# Refining a nanobody against a DUF302 protein

The target, a DUF302 domain-containing protein from Gammaproteobacteria: MNLPKPGKGAFFLTALLLSTLVLPASPGWTQTLPKPEVVGSSWVYKTQGLYHNVRDDLVQAIQDEGLVISYTAHLASMLRRTADATGAKKQVYENAESLLFCSAELTYELTLSNPHNITLCPYSISIYTLSETPDTVNLSIRAPELEQADYAAVHQLLEQIIAGTLSW

The starting nanobody binder: QVQLQESGGGLVQPGGSLRLSCAASGSISSIRTMGWYRQAPGKQRELVAAIRSDGRTKYADSVKGRFTISRDNAKNTVYLQMNSLKPEDTAVYYCTANDLYTDERYWGQGTQVTVSS

The two are predicted to dock like this:
């Protein structure tokens, strides 16, 4: 297998840079993940706090798993911009975003098992506050399809991220 | 762009103390969370401590009660006071900063801490 073609004499420097990308194996938090509310197609975890502080904690938790946020859907902003065109009369959210990300390793494993599992990426976590309760921050995920064994590792990852977010 | 400059590492005897510093410079107006991670030889990088701009802190269980993170917002500098040092604290310590608006995370170059007699 001719995979490595190292035509450069900078291997020593490259090796040092690569060692800085090793991900932490286990964050040292002491808080147990609370049981979610199951509401329709969503599992919802709640915490009290300022939206932006909890959002910063969520971003850090995603990054601590070595993941990059590939897209952020700005849902409350979108609903406000489109309210006249849709006839919307009530502002449901004070803040609402969905953070989209994927794991290259999990995606490879899922698609090797079944190539149509590509539809599982990206994974997402939604973070939002309702207009009536702006100090209650919701973190939600789509309810896992329990019969889908391929999704178990993705679900575990999502719960680790939520646990990390709530460990402050 | 944000640059992070660590200092304060070195060799210390068990039971001793060190104070690490990390100064942030560049486009720093949206930095909210700063922290310290460490990586020992043959181990994965782990969180040591983090501090938000509102002053709230988070510590790894292995360092609680021994390490204190603090922040000088006027200098955009975070400190890690490391007391009662043990050989298992030996690692390269990395400063980090998270940008609120870009969701980017910045890393320093690292500073070596060695706890040995």
């Amino acid at each position: 297998m001719n995979l490595p073609k190292p035509g450069k004499g900078a291997f020593f420097l490259t090796a040092l840079l690569l060692s800085t990308l090793v991900l932490p194996a286990s964050p040292g938090w002491t808080q147990t993940l609370p049981k979610p509310e199951v509401v329709g197609s969503s599992w919802v975890y709640k915490t009290q706090g300022l939206y932006h502080n909890v959002r910063d904690d969520l971003v850090q938790a995603i990054q601590d798993e070595g993941l990059v946020i590939s897209y952020t859907a700005h849902l409350a902003s979108m609903l406000r911009r489109t309210a006249d065109a849709t006839g919307a009369k009530k502002q449901v959210y004070e803040n609402a975003e969905s953070l989209l990300f994927c794991s290259a390793e999990l995606t490879y494993e899922l698609t090797l098992s079944n190539p149509h599992n590509i539809t599982l990426c990206p994974y997402s976590i939604s973070i939002y506050t309702l207009s009536e309760t702006p100090d209650t921050v919701n973190l939600s995920i789509r309810a896992p399809e329990l019969e889908q064994a391929d999704y178990a590792a993705v679900h575990q990852l999502l719960e680790q991220i939520i646990a990390g977010t709530l460990s402050w | 762009q944000v640059q992070l400059q660590e200092s304060g590492g070195g060799l210390v005897q068990p039971g001793g103390s060190l104070r690490l510093s990390c100064a942030a410079s560049g486009s720093i107006s949206s930095i909210r969370t700063m922290g310290w991670y460490r990586q020992a030889p043959g181990k994965q990088r782990e969180l040591v401590a983090a501090i938000r701009s509102d002053g709230r802190t988070k510590y790894a269980d292995s360092v609680k009660g021994r390490f204190t993170i603090s922040r000088d917002n006027a200098k955009n500098t975070v400190y890690l006071q490391m007391n009662s040092l043990k050989p298992e604290d030996t690692a390269v310590y990395y400063c980090t900063a998270n940008d609120l608006y870009t969701d980017e995370r910045y890393w320093g170059q690292g500073t070596q801490v060695t706890v040995s007699s």

The site is mostly helical, spanning target His52 to Asp64 along with Gly164, Ser167 and the loop residue Trp168. Initially, the binder's CDR1 meets target Asp56, while CDR2 gathers around Asn53, Asp57 and Trp168. CDR3 reaches target Arg55, Val59, Gln63 and Asp64, and the binder's framework Tyr37 hydrogen-bonds to Gln60 and Asp64.

All structures here are computed, so every effect on binding is a prediction, not a measurement. Numbering is sequential along each chain. Each mutant is built on and compared with the template, the best design so far.

## Arg32Phe

Problem: What happens when Arg32Phe puts an aromatic ring in CDR1?

Solution: The mutant ranks lower. Binder Arg32 lies against target Asp56 in a salt bridge, whereas the mutant cannot be placed reliably. Phenylalanine offers a carboxylate neither charge nor a hydrogen bond, a likely mismatch.

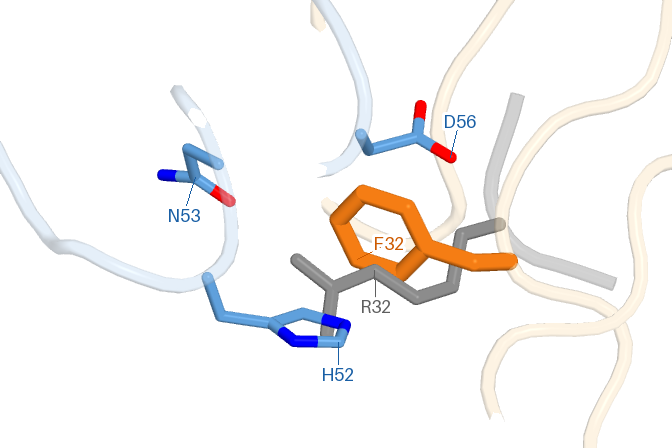
Arg32Phe near target His52, Asn53 and Asp56, with the old side chain gray, the new one orange and target residues blue. Only one of the repeated predictions is pictured each time, with dashes for its possible hydrogen bonds; the description keeps to bonds found in a majority of the models.

## Asp103Tyr

Problem: How does Asp103Tyr in CDR3 compare?

Solution: It ranks about level, and the template stays. The salt bridge to target Arg55 gives way to hydrogen bonds with Arg55 and Thr72, while contacts with Val59, Ile69 and Gln63 persist. Binder Tyr37 loses its bond to target Gln60, so gains and losses may cancel.

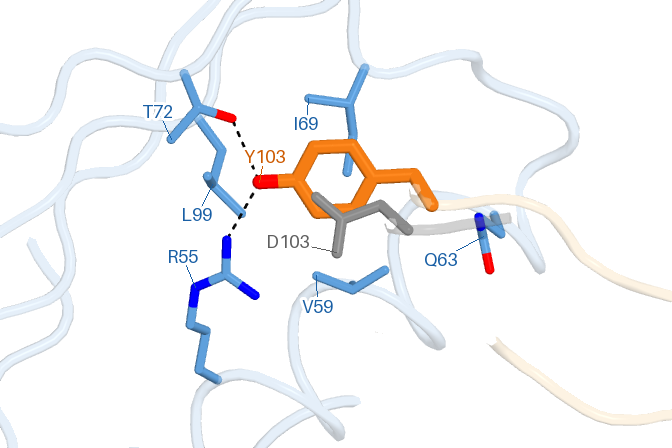
Asp103Tyr among target Arg55, Val59, Gln63, Ile69 and Thr72.

## Lys58Tyr/Asn98His

Problem: What follows from Lys58Tyr in CDR2 with Asn98His in CDR3?

Solution: The pair ranks lower. In the template, Lys58 hydrogen-bonds to target Ser167 and rests on Trp168, while binder Asn98 only grazes the helix. The mutant has no dependable pose; losing the lysine contacts may matter, but either substitution could be responsible.

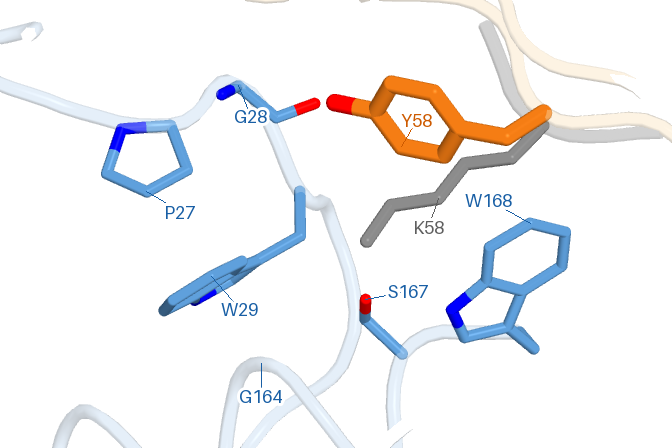
Lys58Tyr overlaid on the template's pose, near target Gly164, Ser167 and Trp168.

## Arg32Thr

Problem: Where does Arg32Thr, a small polar substitution in CDR1, place the design?

Solution: It ranks higher and becomes the template. Threonine replaces the salt bridge to target Asp56 with a hydrogen bond. Binder Asn98 gains a bond to target Gln60, although binder Arg56 loses one to the Trp168 backbone. A compact hydroxyl-bearing residue may fit here more easily than arginine or phenylalanine.

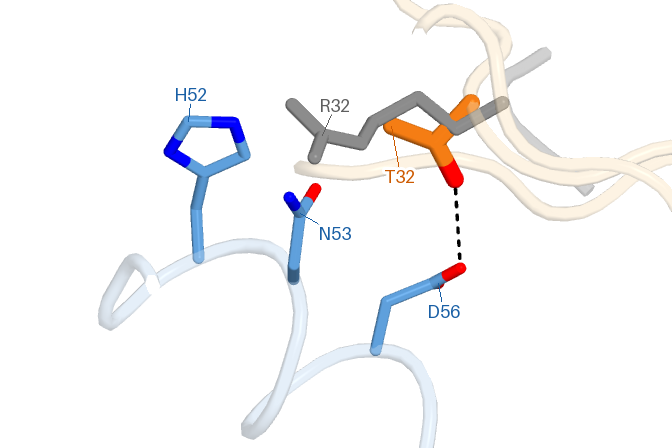
Arg32Thr beside target His52, Asn53 and Asp56.

## Ile51Leu/Asp54Glu

Problem: What do two conservative CDR2 substitutions, Ile51Leu/Asp54Glu, do?

Solution: Together they rank lower. Binder position 51 loses a marginal contact with target Trp168, and the longer Glu54 keeps aspartate's hydrogen bond to target Asn53. These small differences do not explain the drop.

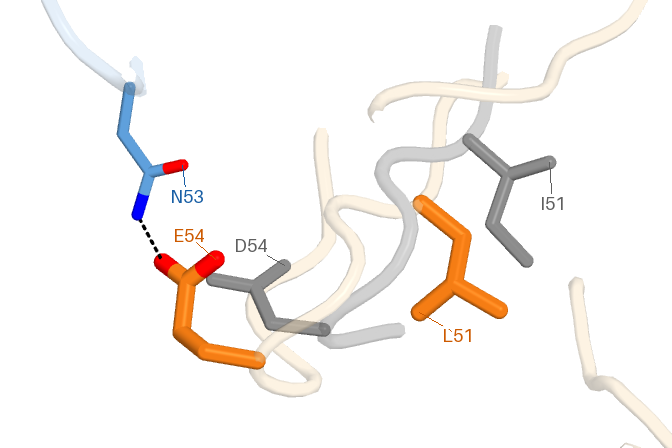
Ile51Leu and Asp54Glu with target Asn53.

## Asn98Leu/Leu100Lys

Problem: How does CDR3 respond to Asn98Leu/Leu100Lys?

Solution: This mutant ranks far higher, and both substitutions carry forward. Binder position 98 trades its hydrogen bond to target Gln60 for packing against Asp56 and Val59. Leu100 had only brushed target His52, and Lys100 finds no lasting partner. Binder Arg56 regains its bond to the target's Trp168 backbone. Burying nonpolar surface plausibly helps, as may positive charge near an acidic helix, but neither effect is isolated.

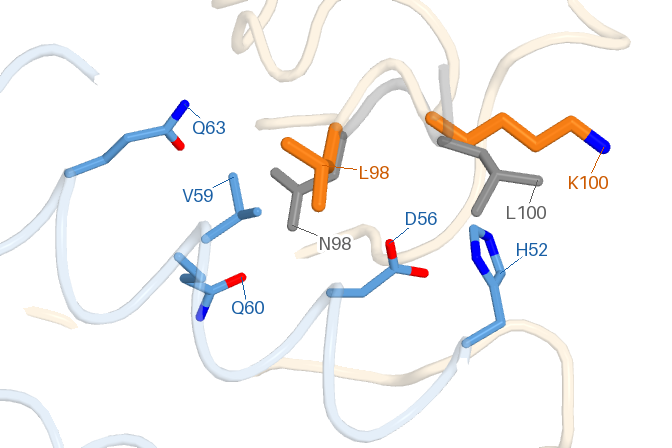
Asn98Leu and Leu100Lys along target His52, Asp56, Val59, Gln60 and Gln63.

## Lys58Glu/Glu104Met

Problem: What results from Lys58Glu in CDR2 plus Glu104Met in CDR3?

Solution: The design ranks far lower. Binder Lys58 had bonded to target Ser167 and the Gly164 backbone while lying on Trp168; binder Glu104 scarcely reached Gln63. No convincing complex emerges. The charge reversal is the likelier cause, since glutamate cannot donate those hydrogen bonds, but it is not tested alone.

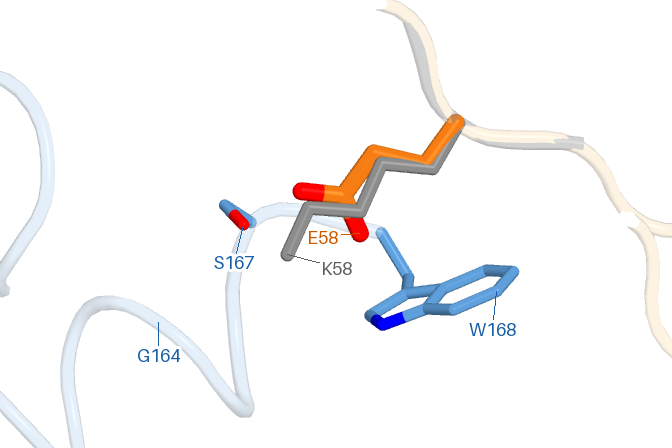
Lys58Glu superimposed on the template's pose, by target Gly164, Ser167 and Trp168.

## Arg52Lys/Asp103Pro

Problem: How does Arg52Lys in CDR2 fare with Asp103Pro in CDR3?

Solution: The combination ranks far lower, with no reliable pose. Binder Arg52 had paired with target Asp57 and pressed against Asn53 and Trp168. Binder Asp103 had paired with target Arg55 and bonded through its backbone to Gln63. Lysine lacks arginine's flat guanidinium group, and proline removes a charge and constrains the backbone; either could disrupt the fit.

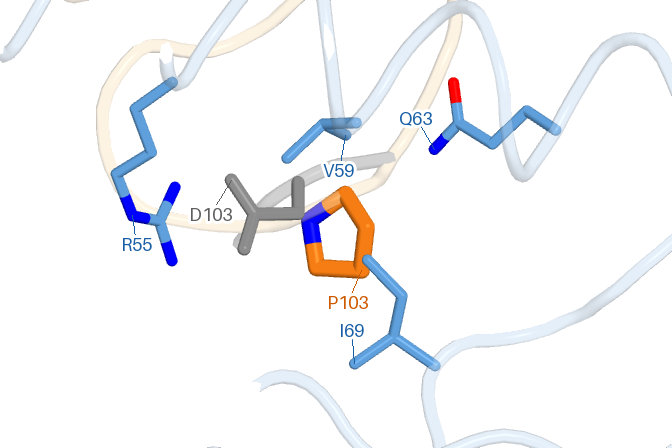
Asp103Pro laid onto the template's pose, near target Arg55, Val59, Gln63 and Ile69.

## Thr57Gln/Lys100Glu

Problem: Where does Thr57Gln in CDR2, joined by Lys100Glu in CDR3, rank?

Solution: It ranks lower. Binder position 57 stays at the fringe of target Trp168, while Glu100 replaces an unengaged lysine with a negative charge near target Asp56. Repulsion probably contributes, despite a new bond from binder Arg105 to the target's Gln60 backbone.

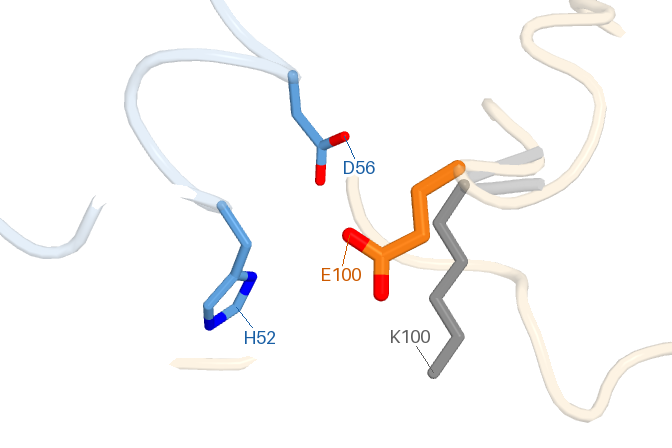
Lys100Glu near target His52 and Asp56, with the old binder laid onto the new pose.

## Asp103Gly

Problem: What if Asp103Gly removes this CDR3 side chain?

Solution: The mutant ranks far lower, and its placement is uncertain. Glycine cannot reproduce aspartate's salt bridge to target Arg55 or its packing on Val59, and may loosen the loop. Since tyrosine is tolerated, the need seems to be a side chain that engages this patch, charged or otherwise.

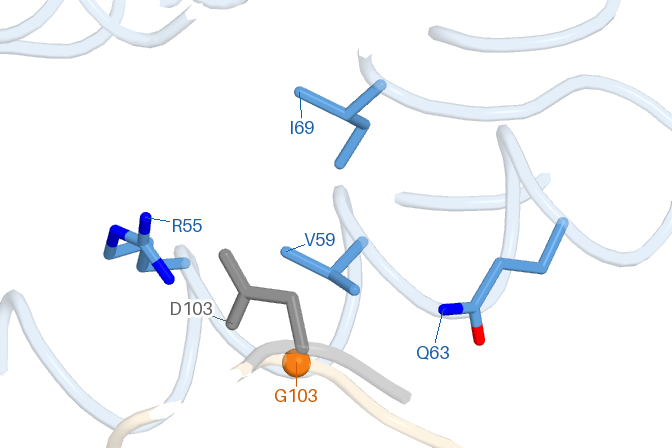
Asp103Gly overlaid on the template's pose, beside target Arg55, Val59, Gln63 and Ile69.

## Leu98Thr

Problem: What is the effect of Leu98Thr in CDR3?

Solution: Threonine ranks lower. It hydrogen-bonds to target Gln63 but gives up leucine's packing against Asp56 and Val59. Binder Thr32 also loses its bond to target Asp56, and binder Thr33 leaves Trp168. A new salt bridge from binder Arg56 to target Asp57 apparently fails to compensate.

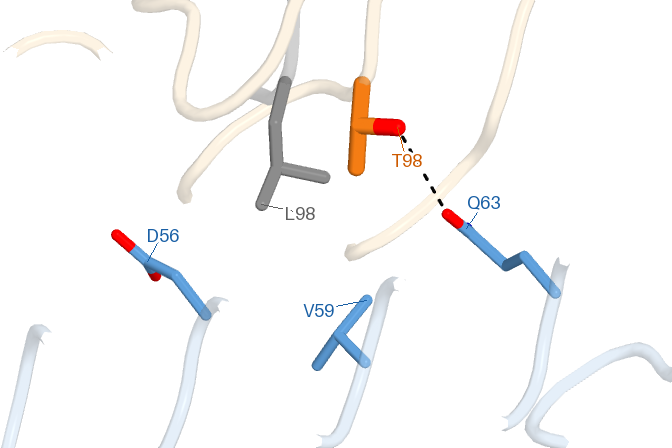
Leu98Thr facing target Asp56, Val59 and Gln63.

## Arg56Ile/Arg105Tyr

Problem: What comes of Arg56Ile in CDR2 with Arg105Tyr in CDR3?

Solution: The rank is essentially unchanged, and neither is kept. Ile56 largely gives up arginine's hold on target Trp168. Tyr105 exchanges a salt bridge to target Asp64 and a hydrogen bond to Gln63 for bonding and packing at Gln60. In the binder's framework, Leu47 replaces Tyr37 in packing against Asp64. These trades appear to balance.

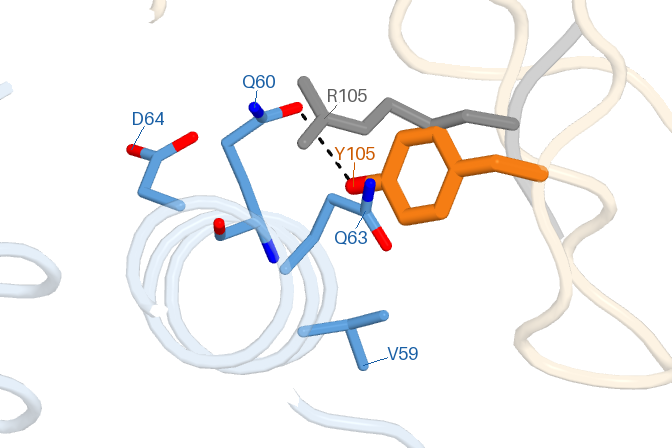
Arg105Tyr beside target Val59, Gln60, Gln63 and Asp64.

## Thr32Asn/Asp103Gly

Problem: How does Thr32Asn in CDR1 combine with Asp103Gly in CDR3?

Solution: The pair ranks far lower. Asn32 bonds to target Asn53 as well as Asp56, and binder Thr33 shifts from Trp168 to Asp56. Gly103, however, retains only a glancing contact with target Arg55, and binder Arg52 comes off Trp168. Glycine alone produces a large drop, so asparagine need not be at fault.

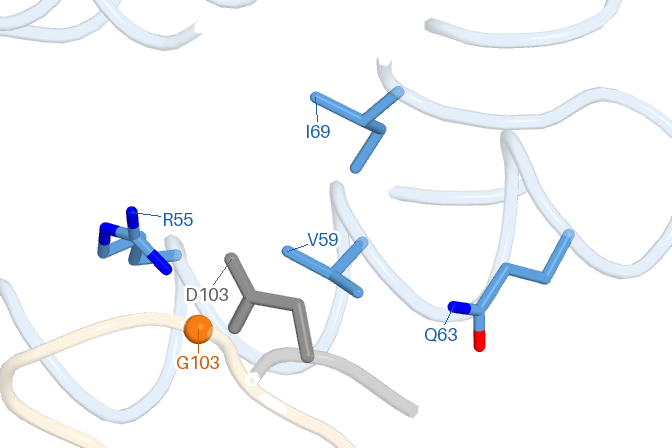
Asp103Gly with target Arg55, Val59, Gln63 and Ile69.

## Ala50Val

Problem: What does Ala50Val do in CDR2?

Solution: Valine ranks lower than alanine. Both lie against target Trp168, but binder Thr33 now loses that contact, while binder Leu47 picks up target Trp29. The branched side chain may crowd the residues around Trp168.

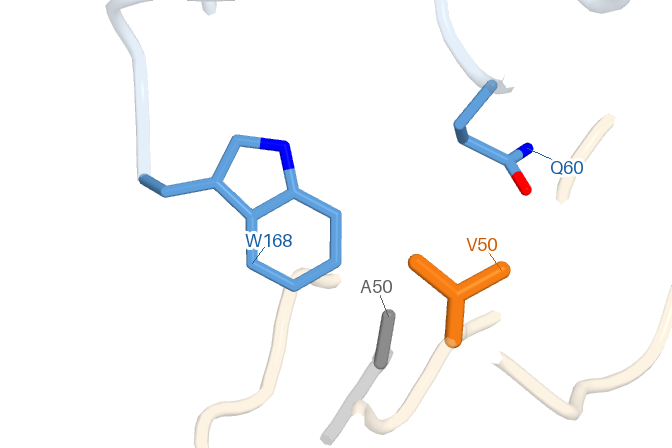
Ala50Val near target Gln60 and Trp168.

## Leu98Met

Problem: How does Leu98Met, another nonpolar option in CDR3, compare?

Solution: It ranks far lower. Methionine keeps contact with target Val59 but shifts from Asp56 to Gln60, and binder Thr33 parts from Trp168. Greater flexibility and lost packing on Asp56 may contribute, though the contacts hardly explain so large a fall.

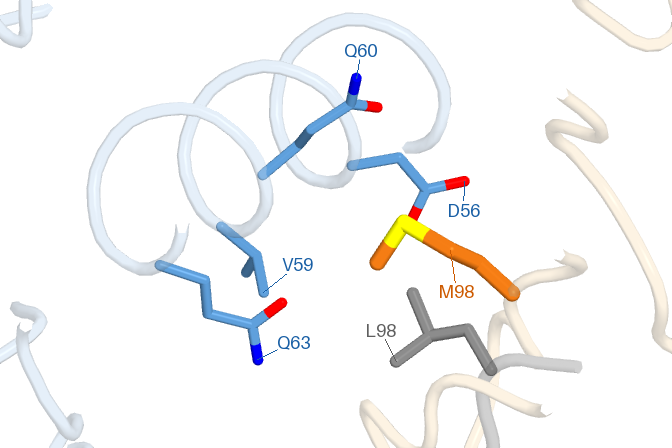
Leu98Met alongside target Asp56, Val59, Gln60 and Gln63.

## Lys100Arg

Problem: What changes when Lys100Arg swaps one positive CDR3 residue for another?

Solution: The mutant ranks higher and is the new template. Where lysine had no stable contact, arginine forms a salt bridge with target Asp56, hydrogen-bonds to Asn53 and lies against His52 and Asp56. Its broad guanidinium group likely turns a nearby charge into specific interactions.

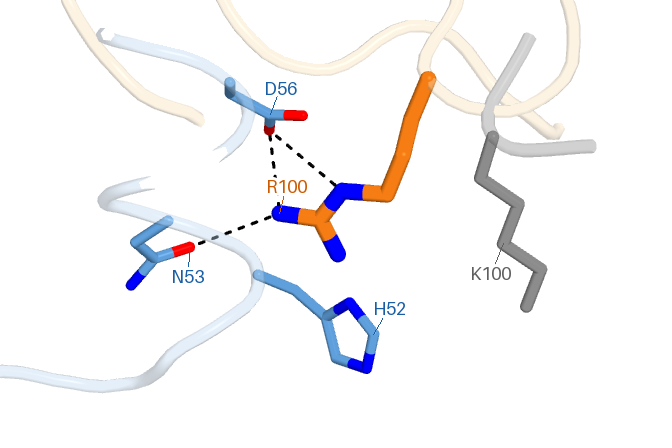
Lys100Arg beside target His52, Asn53 and Asp56.

## Ala50Gly/Leu98Phe

Problem: Where does Ala50Gly in CDR2, paired with Leu98Phe in CDR3, rank?

Solution: It ranks higher, and both substitutions are kept. Gly50 nearly relinquishes target Trp168, while Phe98 retains Asp56 and Val59 and adds Gln60. Binder Thr33 also engages Gln60, although binder Arg105 loses hydrogen bonds to Gln60 and Gln63. The ring's wider coverage of the helix may help, but its contribution cannot be separated from glycine's.

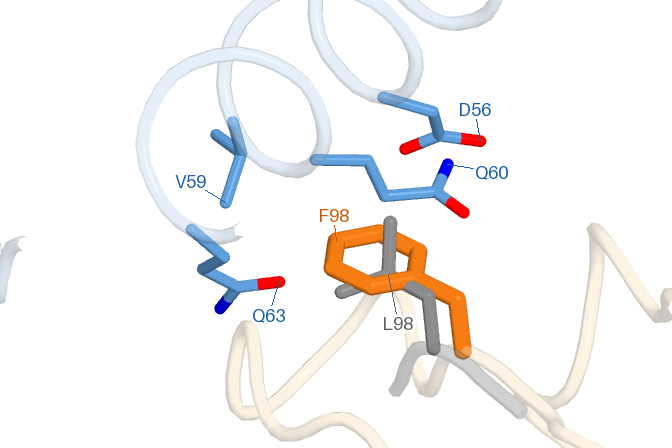
Leu98Phe facing target Asp56, Val59, Gln60 and Gln63.

## What this target wants

The best design overall carries Arg32Thr/Ala50Gly/Asn98Phe/Leu100Arg. It ranks far higher than the start, with a confidently predicted interface.

Its sequence: QVQLQESGGGLVQPGGSLRLSCAASGSISSITTMGWYRQAPGKQRELVAGIRSDGRTKYADSVKGRFTISRDNAKNTVYLQMNSLKPEDTAVYYCTAFDRYTDERYWGQGTQVTVSS

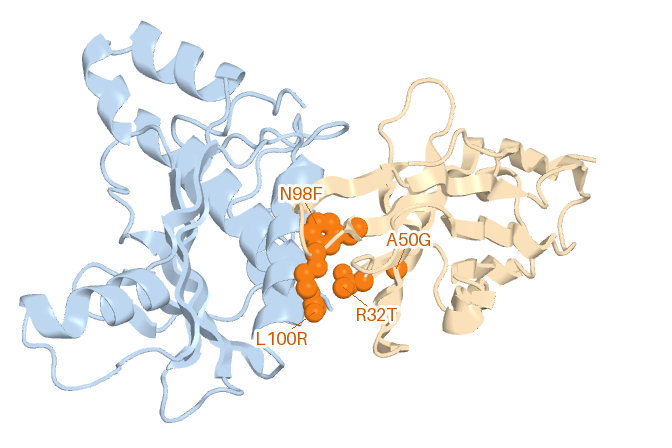
The final complex, with the target pale blue, the binder pale orange and side chains that differ from the start as orange spheres.

The predictions favor surrounding target Asp56 with complementary binder residues: a small hydrogen-bonding threonine at 32, arginine at 100, and leucine or phenylalanine at 98 to cover Val59 as well. Phenylalanine is assessed only alongside Gly50. Binder position 103 appears to need a side chain that engages target Arg55 and Val59, as aspartate and tyrosine do.

The favored designs also keep binder Arg52, Arg56 and Lys58 around target Trp168, with a small residue at 50, although Arg56 is replaceable in combination with Arg105Tyr. Binder Tyr37 and Arg105 hold target Asp64.

On the binder, the predictions argue against phenylalanine at 32, valine at 50, threonine or methionine at 98, and glycine at 103. Less certainly, because the evidence comes from paired substitutions, they also discourage proline at 103 and negative charge at 58 or 100.